Tuning an antibody Fv against a bacterial nucleotidyltransferase domain

The target was a bacterial protein containing a nucleotidyltransferase domain. Its site spanned strands, helices and the C-terminal tail, mixing hydrophobic and charged side chains.

Target sequence: MAKRDAGYAMFRAKPGGLMTLEEKTALDELKRVLQERCGATSVVVYGSKARGDDSPDSDIDVMVVLEDYTPQIESAVDEAVYEINLAHDCLISVVIFGRQELEEGPLGESPLYKRILAEGVPV

Starting Fv sequences: VH: EVQLVESGGGVVQPGGSLRLSCAASGFDLNDYFMSWIRQAPGKGLEWVSGIERFARKKYYRDSVKGRFTISRDNSRKTLYLQMNSLRAEDTAVYYCARGFVWADPDDLEDYWGQGTTVTVSS VL: DIVMTQTPLSLPVTPGEPASISCRSNQDLVDDDGNNLLEWYLQKPGQSPRLLIYKASDRASGVPDRFSGSGAGTDFTLRISRVEAEDVGVYYCMQILETPRTFGQGTKVDIK

Co-folded model of the target and the binder:
């Protein structure tokens, strides 16, 4: 029982099995760029990195919520992710949702979104 | 540091309206499930309303549905509860609460405001 | 709505002795991942509530290890191994499996 408490507290404290300092720096920079250039309202880590059950080779799964979801903004997000991955030697993988799409569309009821609601860690 | 401060409570007659505010600091309101919870004098806790992370899906207990509206304004860092058609049974201390994300090792703690008192009497 | 039932509703205690509080739901609280979505809260006199236990058995930050949660499905227990004077207040269980989220009636723990 005591090990469970320590396990959840260690998500960002286990550099070998969790995010490295470089990965954290990459995520901070990505969030800044997406908020400033793409109108992101949320940038959230999910998946194995959020749960703390990742391997060294795991992608960093990130959800991005955009106020306005257009092909032009989507391309800008993809370009930013590519540039950050290259600069920091990271494997950030994004899923992009529009805010209205989450509120009114079927994606707001999807298993993936419900998982992110439960375990997603804000950058 | 995370803080929540409620305001806007008062005394109002049945059928009246109040808007409660919850001023938030230290976090982004869009990133957390936010709730209003109330406690009538000498009674237990009762969940009233919530607003979902990331989006603006809203949830209400049946007894307030259609009368109360939860909302948030992330730019003002404020959560609201608009209460219309107030009834005597709505008399309570109202708390604003931020849920936590159990996967976040830096934030294994909930946060509540101090509460604001709503009294509905004729 | 999921109904949460606590027993006892009043629990006089002697410091240094153990105490237990039961919480039962009228529906299974297990999510698709096997987590029991039950929380325990303490409201000390004159204060706002605060979380003690989440996922039925995991302690929140800063909660002393004399507090432990157990149980699964519909039947849950909060145990205090050695009650201290600062543990007085009203304890609530709450389910978060479905909206509306619902609390038990509360258990008032007080010194004899």
């Amino acid at each position: 029982m005591a090990k469970r408490d320590a396990g959840y507290a260690m998500f960002r404290a286990k550099p070998g099995g969790l995010m490295t300092l470089e990965e954290k720096t990459a995520l901070d920079e990505l969030k800044r760029v997406l908020q400033e250039r793409c109108g992101a309202t949320s940038v959230v880590v999910y998946g194995s990195k959020a749960r703390g059950d990742d391997s060294p080779d795991s992608d960093i799964d990130v959800m991005v919520v955009l106020e306005d979801y257009t092909p032009q903004i989507e391309s800008a997000v993809d370009e930013a992710v590519y540039e950050i991955n290259l600069a920091h030697d990271c494997l950030i993988s994004v899923v992009i949702f529009g805010r209205q799409e989450l509120e009114e569309g079927p994606l707001g009821e999807s298993p993936l979104y419900k998982r992110i609601l439960a375990e997603g860690v804000p950058v | 540091e995370v803080q929540l401060v409620e305001s806007g409570g008062g005394v109002v007659q049945p059928g009246g309206s109040l808007r409660l505010s919850c001023a938030a600091s230290g976090f982004d309101l869009n990133d957390y499930f936010m709730s209003w919870i109330r406690q009538a004098p000498g009674k237990g806790l009762e969940w009233v309303s919530g607003i979902e992370r990331f989006a603006r899906k809203k949830y209400y207990r049946d007894s307030v549905k259609g009368r109360f509206t939860i909302s948030r304004d992330n730019s003002r860092k404020t959560l609201y509860l608009q209460m219309n058609s107030l009834r005597a049974e709505d008399t309570a201390v109202y708390y604003c609460a931020r849920g936590f994300v159990w996967a976040d090792p830096d934030d294994l703690e909930d946060y509540w405001g101090q509460g604001t008192t709503v009294t509905v009497s004729s | 709505d999921i109904v949460m039932t606590q027993t006892p509703l009043s629990l006089p205690v002697t410091p240094g002795e153990p105490a237990s509080i039961s919480c039962r739901s009228n529906q299974d609280l297990v999510d698709d991942d096997g987590n029991n979505l039950l929380e325990w809260y303490l409201q000390k006199p004159g204060q706002s509530p605060r979380l003690l236990i989440y996922k039925a058995s995991d302690r929140a930050s800063g909660v002393p290890d004399r507090f432990s949660g157990s149980g699964a499905g519909t039947d849950f227990t909060l145990r205090i191994s050695r009650v201290e004077a600062e543990d007085v207040g009203v304890y609530y269980c709450m389910q978060i499996l479905e909206t509306p989220r619902t609390f038990g009636q509360g258990t008032k723990v007080d010194i004899k």

All structures and binding outcomes here were computed, and none was measured experimentally. Numbering runs sequentially along each chain rather than following an antibody scheme. Binder residues are labelled heavy or light, and unlabelled residues belong to the target.

Initially, CDR-H2 supplied much of the interface. Heavy F54 lay against S42, V44, M63, Y113, I116 and L117, while heavy R53 hydrogen-bonded to the backbone of L117 and G120. Each trial modified the best design so far, called the reference.

Trial 1 made heavy R56W in CDR-H2, and predicted affinity improved. The arginine had formed a salt bridge with E103 but sat near the positive R99. Tryptophan instead rested against T41 and R99, probably replacing repulsion with useful packing. The pose shifted, costing heavy D31 its hydrogen bond to S42 and heavy Y32 its contact with P122. This variant became the reference.

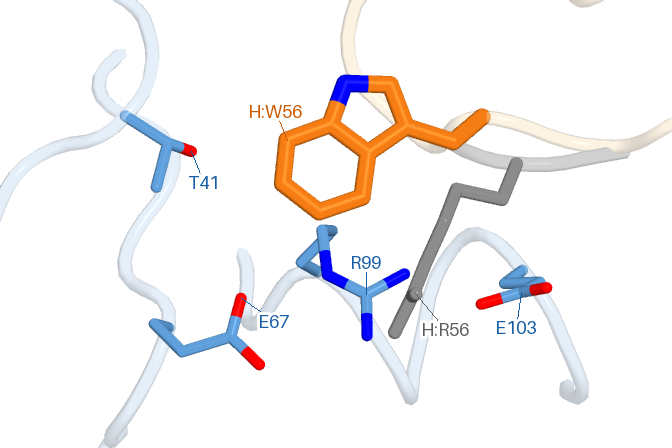
Heavy R56W near T41, R99 and E103, with the old side chain gray, the new one orange and target residues blue. These views use one predicted model apiece and draw its polar contacts as dashes; a bond that most other predictions lack is treated as absent in the text.

Trial 2, heavy D104S in CDR-H3, gave far weaker predicted binding than the reference. Aspartate had leaned on V121, whereas serine made no lasting contact and the antibody adopted a different pose. The aspartate may have helped position the loop, and it was retained.

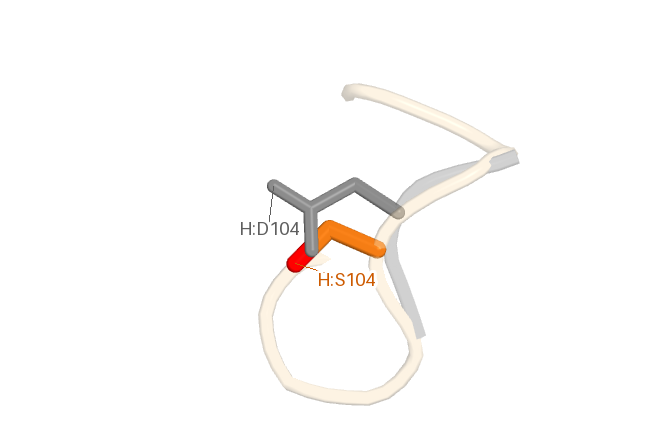
Heavy D104S, with the old binder laid onto the new pose.

In trial 3, one would expect heavy A103G, also in CDR-H3, to weaken binding. Alanine had grazed G16, A50, E119 and V121, and glycine kept none of these contacts. The pose shifted, bringing the light chain against Y8 and D5 but separating heavy A55 from E103. The reference stood.

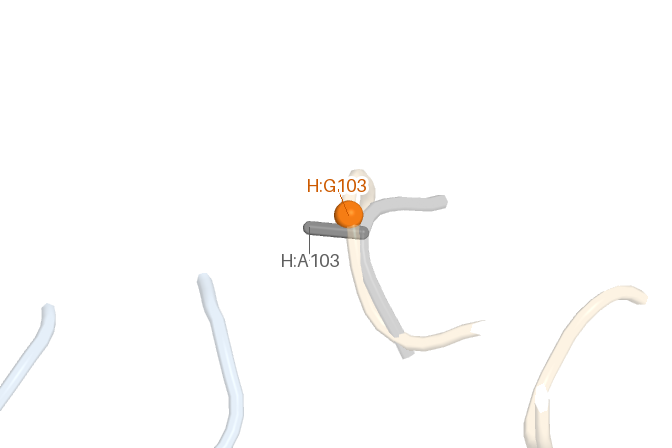
Heavy A103G, with the old binder laid onto the new pose.

Trial 4 made heavy D31Y in CDR-H1, and predicted affinity fell sharply. Aspartate had rested on P122, while tyrosine met R12 and A13 in a different pose. Perhaps the larger ring could not fit the earlier arrangement. It was discarded.

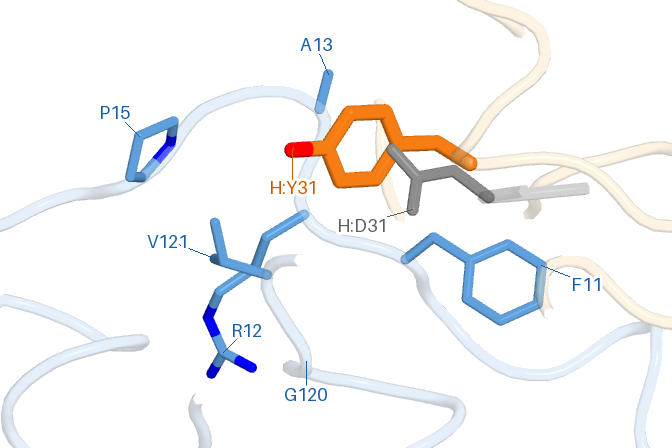
Heavy D31Y near R12 and A13, with the old binder laid onto the new pose.

Trial 5, heavy A55Y + V101Y, was computed to bind far more weakly than the reference. In CDR-H2, tyrosine traded alanine's L102 contact for V65 while keeping E103. In CDR-H3, a glancing contact with G120 gave way to equally faint ones with Y8, F11 and A118. Added bulk may explain the shifted pose, but neither substitution could be blamed alone, and both were dropped.

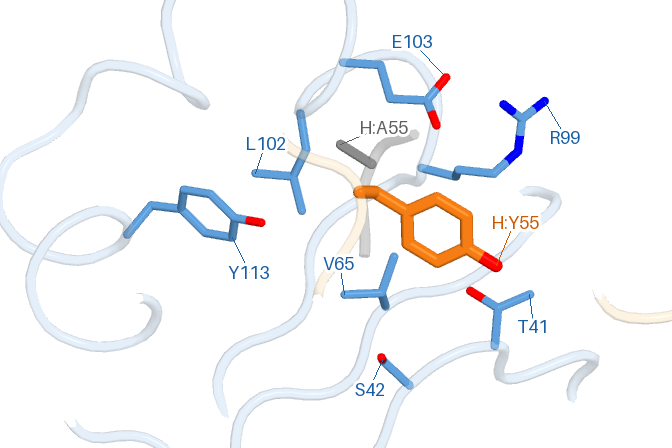
Heavy A55Y near V65, L102 and E103.

In trial 6, heavy A55P + V101S would be expected to bind far less tightly. The complex could not be modelled reliably, leaving the fate of the L102, E103 and G120 contacts unknown. Proline may have distorted CDR-H2, although serine could also have contributed. Neither was kept.

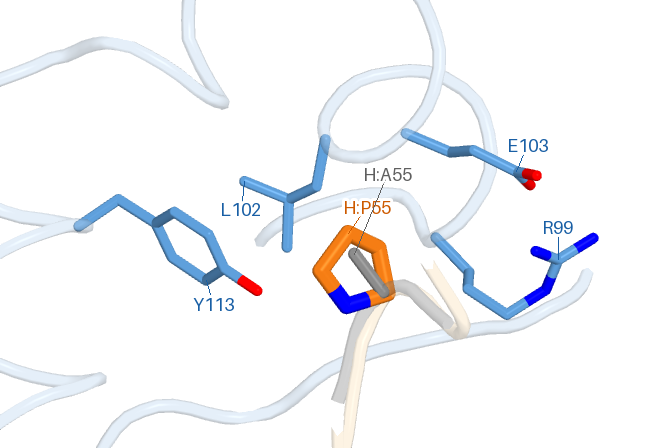
Heavy A55P laid onto the earlier pose, near L102 and E103.

Trial 7 combined heavy R53N + P105N, and predicted affinity was essentially unaltered. The shorter heavy N53 lost arginine's hydrogen bonds to the target backbone and only brushed G7, Y113 and L117. In CDR-H3, heavy N105 lost proline's faint contact with G16. The shifted pose may have compensated, as heavy E52 gained a hydrogen bond to Y113 and heavy K58 a salt bridge with E103. The reference stayed.

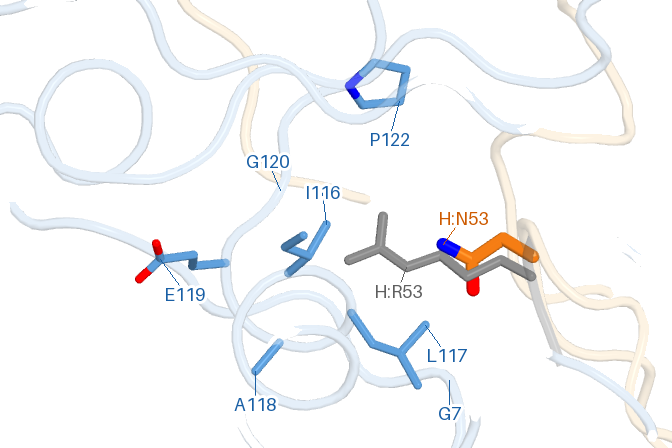
Heavy R53N near G7, L117 and G120.

Trial 8, heavy E52I + A103F, gave far weaker predicted binding than the reference. In CDR-H2, isoleucine preserved glutamate's contact with L117. Phenylalanine replaced alanine's faint contacts with packing against A13, A50, R51 and E119, plus a hydrogen bond between its backbone and that of K14. However, the pose moved and heavy A55 lost L102. Richer local packing did not make a better design, and the pair was dropped.

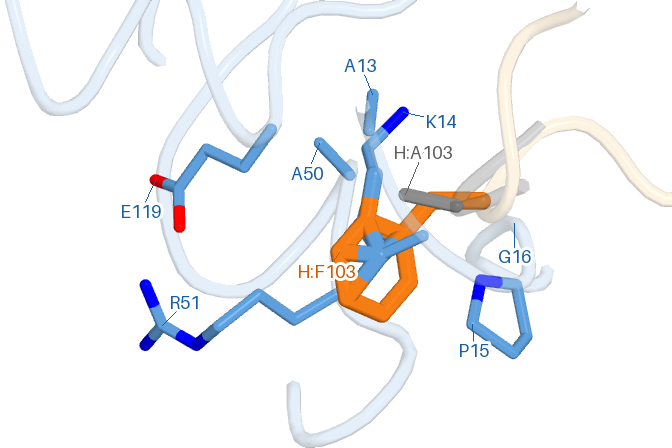
Heavy A103F near A13, K14, A50, R51 and E119, with the old binder laid onto the new pose.

In trial 9, one would expect heavy E52L to loosen binding. Leucine lay against L117 just as glutamate had, though the pose shifted. A hydrophobic side chain might seem a natural partner for L117, and the contacts did not explain the decline. Glutamate stayed.

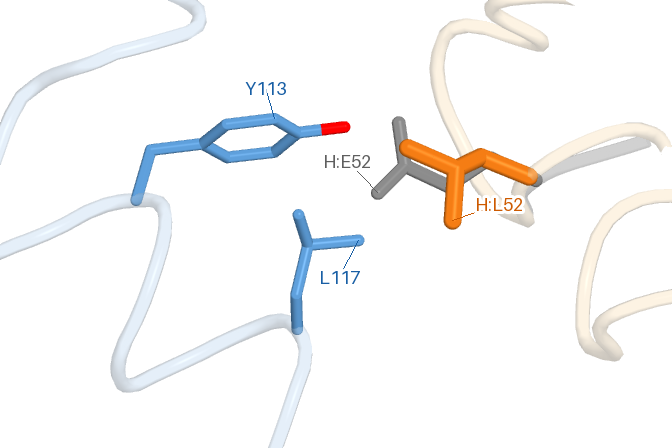
Heavy E52L beside Y113 and L117.

Trial 10 made heavy R53P + W56R, and predicted affinity was severely compromised. Proline touched L117 and bonded to Y113 through its backbone, but could not donate arginine's hydrogen bonds to L117 and G120. Heavy R56 lost T41 and returned a positive charge to the vicinity of R99, plausibly restoring repulsion. The shifted pose added contacts with G7, F11 and R12, but the pair was rejected.

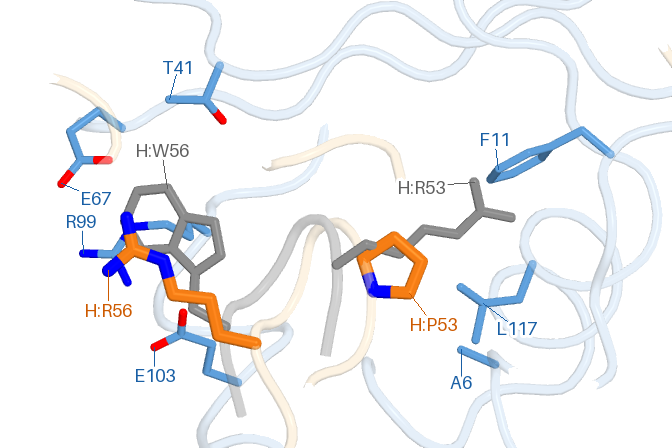
Heavy R53P + W56R near T41, R99 and L117.

Trial 11, heavy Y32D + K57R, was modelled as a weaker binder than the reference. In CDR-H1, aspartate grazed R12 where tyrosine had lacked a stable partner. In CDR-H2, arginine exchanged lysine's E109 salt bridge for hydrogen bonds to the backbone of L102 and G105 and packing against E103, G108 and Y113. The different pose also put it near the positive K3, possibly offsetting those gains. Both were discarded.

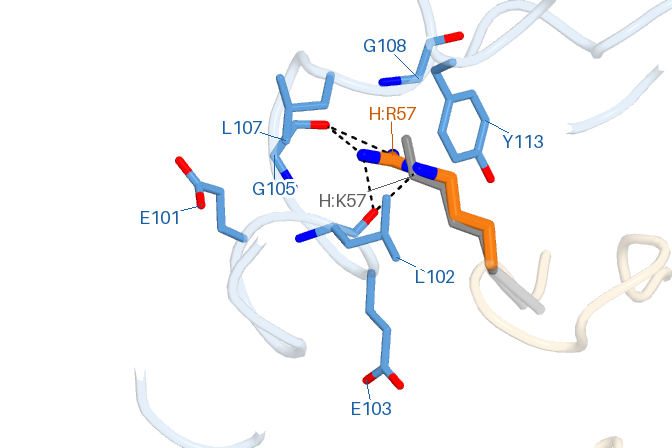
Heavy K57R near L102, E103, G105 and Y113, with the old binder laid onto the new pose.

In trial 12, heavy V101D would be expected to bind far more weakly. Valine had only skimmed G120, yet aspartate left no dependable pose to inspect. A charge here may be costly to bury or may disturb CDR-H3. Valine was retained.

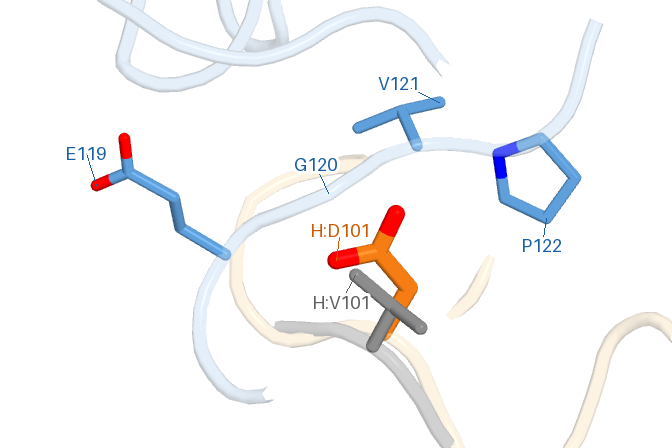
Heavy V101D laid onto the earlier pose, near E119, G120 and V121.

Trial 13 paired heavy D31R + F54L, and predicted affinity dropped steeply. Arginine merely brushed V121 and P122, where aspartate had sat against P122. Leucine still reached V44, M63 and L117 and added I116 and P122, but the pose shifted, parting heavy A55 from E103 and heavy W56 from R99. Keeping the hydrophobic patch covered was apparently insufficient, and neither substitution was adopted.

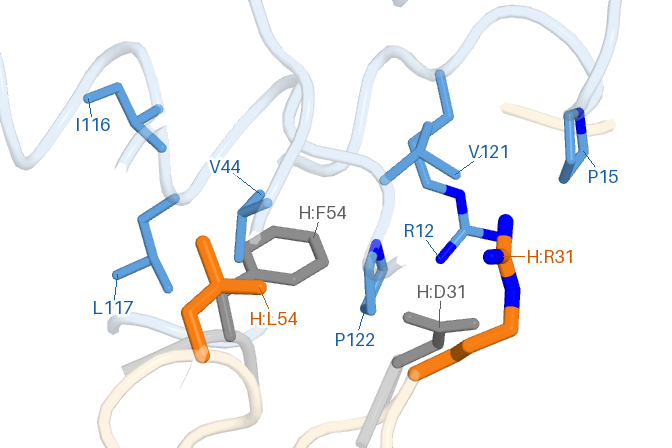
Heavy D31R + F54L near V44, L117, V121 and P122, with the old binder laid onto the new pose.

Trial 14, heavy A55S + A103G, gave stronger predicted binding than the reference. Serine kept alanine's packing against L102 and E103, and its backbone gained a hydrogen bond to R99. Glycine still grazed A50, E119 and V121. As the pose shifted, heavy D31 bonded to S42, heavy E52 bonded to Y113 and heavy W102 met A118. Because the glycine alone had been unfavorable, serine probably drove the gain, at least in its company. Both entered the reference.

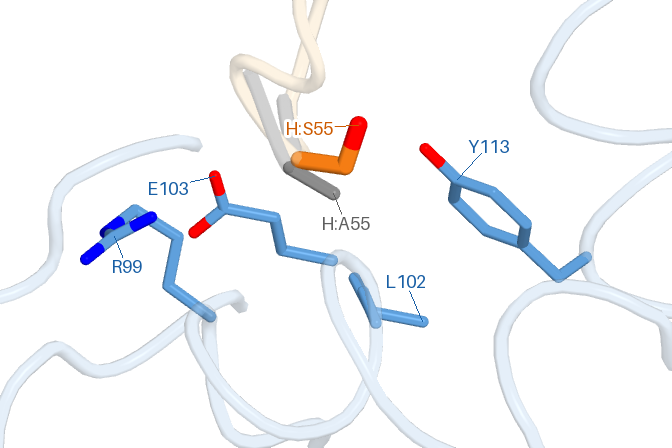
Heavy A55S near R99, L102 and E103.

In trial 15, one would expect heavy F54Q + S55Y to weaken binding greatly. No reliable pose emerged. Glutamine put a polar group where phenylalanine had covered V44, M63, I116 and L117, while tyrosine may have crowded serine's place beside L102 and E103. Either could have been responsible, and both were dropped.

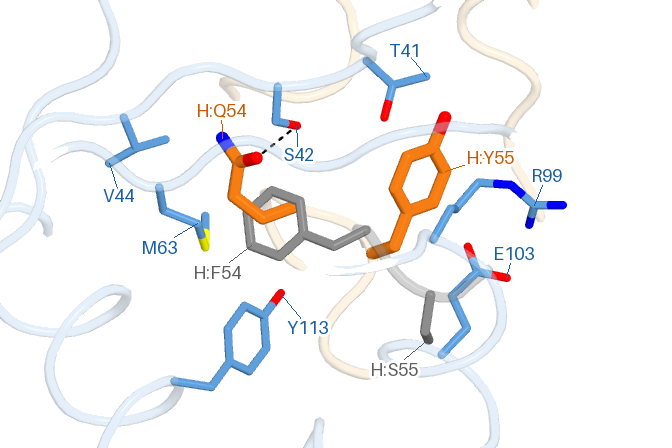
Heavy F54Q + S55Y near V44, M63, R99 and E103.

Trial 16 made heavy E52Q + F54H, and predicted affinity was greatly reduced. Again the antibody could not be placed with confidence. Histidine probably suited the hydrophobic patch less well than phenylalanine, though neutralizing the glutamate that had bonded to Y113 might also have mattered. The reference stood.

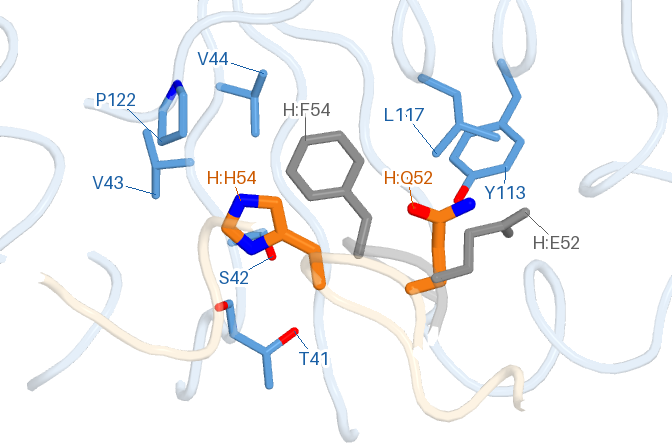
Heavy E52Q + F54H laid onto the earlier pose, near V44, Y113 and L117.

Trial 17, heavy F33W + D110S in CDR-H1 and CDR-H3 respectively, was predicted to bind more strongly than the reference. Neither position held a persistent target contact before or after. Elsewhere, heavy N30 gained a hydrogen bond to the T41 backbone and heavy V101 settled against V121, suggesting that one or both substitutions adjusted the loops indirectly. Both were kept.

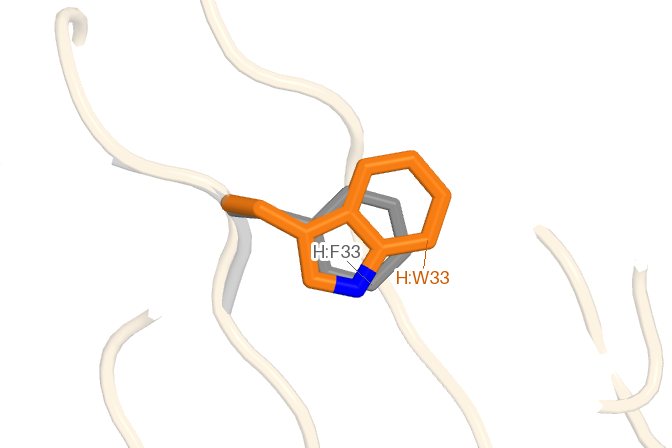
Heavy F33W in close-up.

The best design therefore carried heavy F33W + A55S + R56W + A103G + D110S. It was predicted to bind far better than the start, with a confidently modelled interface.

Final Fv sequences: VH: EVQLVESGGGVVQPGGSLRLSCAASGFDLNDYWMSWIRQAPGKGLEWVSGIERFSWKKYYRDSVKGRFTISRDNSRKTLYLQMNSLRAEDTAVYYCARGFVWGDPDDLESYWGQGTTVTVSS VL: DIVMTQTPLSLPVTPGEPASISCRSNQDLVDDDGNNLLEWYLQKPGQSPRLLIYKASDRASGVPDRFSGSGAGTDFTLRISRVEAEDVGVYYCMQILETPRTFGQGTKVDIK

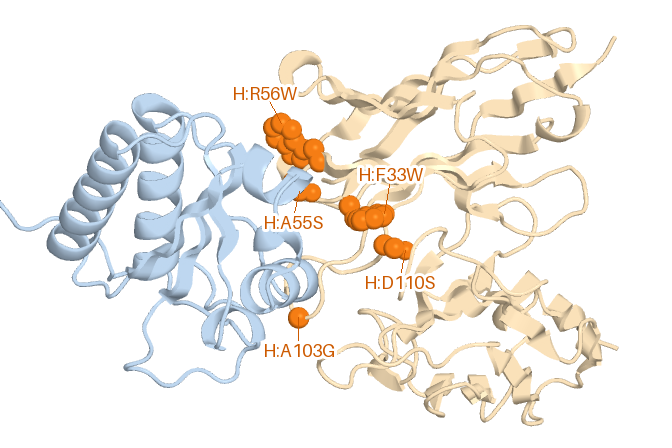
The final complex, with the target pale blue, the binder pale orange and side chains that differ from the start as orange spheres.

Overall, the predictions favored an interface centered on CDR-H2. They suggested a hydrophobic aromatic at heavy 54 over V44, M63, I116 and L117, although that position was never changed alone. They preferred a small serine at heavy 55, tryptophan at heavy 56 against T41 and R99, and glutamate at heavy 52 near Y113. Heavy R53 bonded to the target backbone but was replaceable in one pairing. Around this core, they favored aspartates at heavy 31 and 104 and valine at heavy 101, lining V121 and P122.

The predictions argued against positive charge beside R99, aspartate at heavy 101 and bulk at heavy 31. More tentatively, since these came in pairs, they disfavored polar residues at heavy 54 and tyrosine or proline at heavy 55. New contacts alone were a poor guide, especially when they came with a different pose or pulled CDR-H2 away from its partners.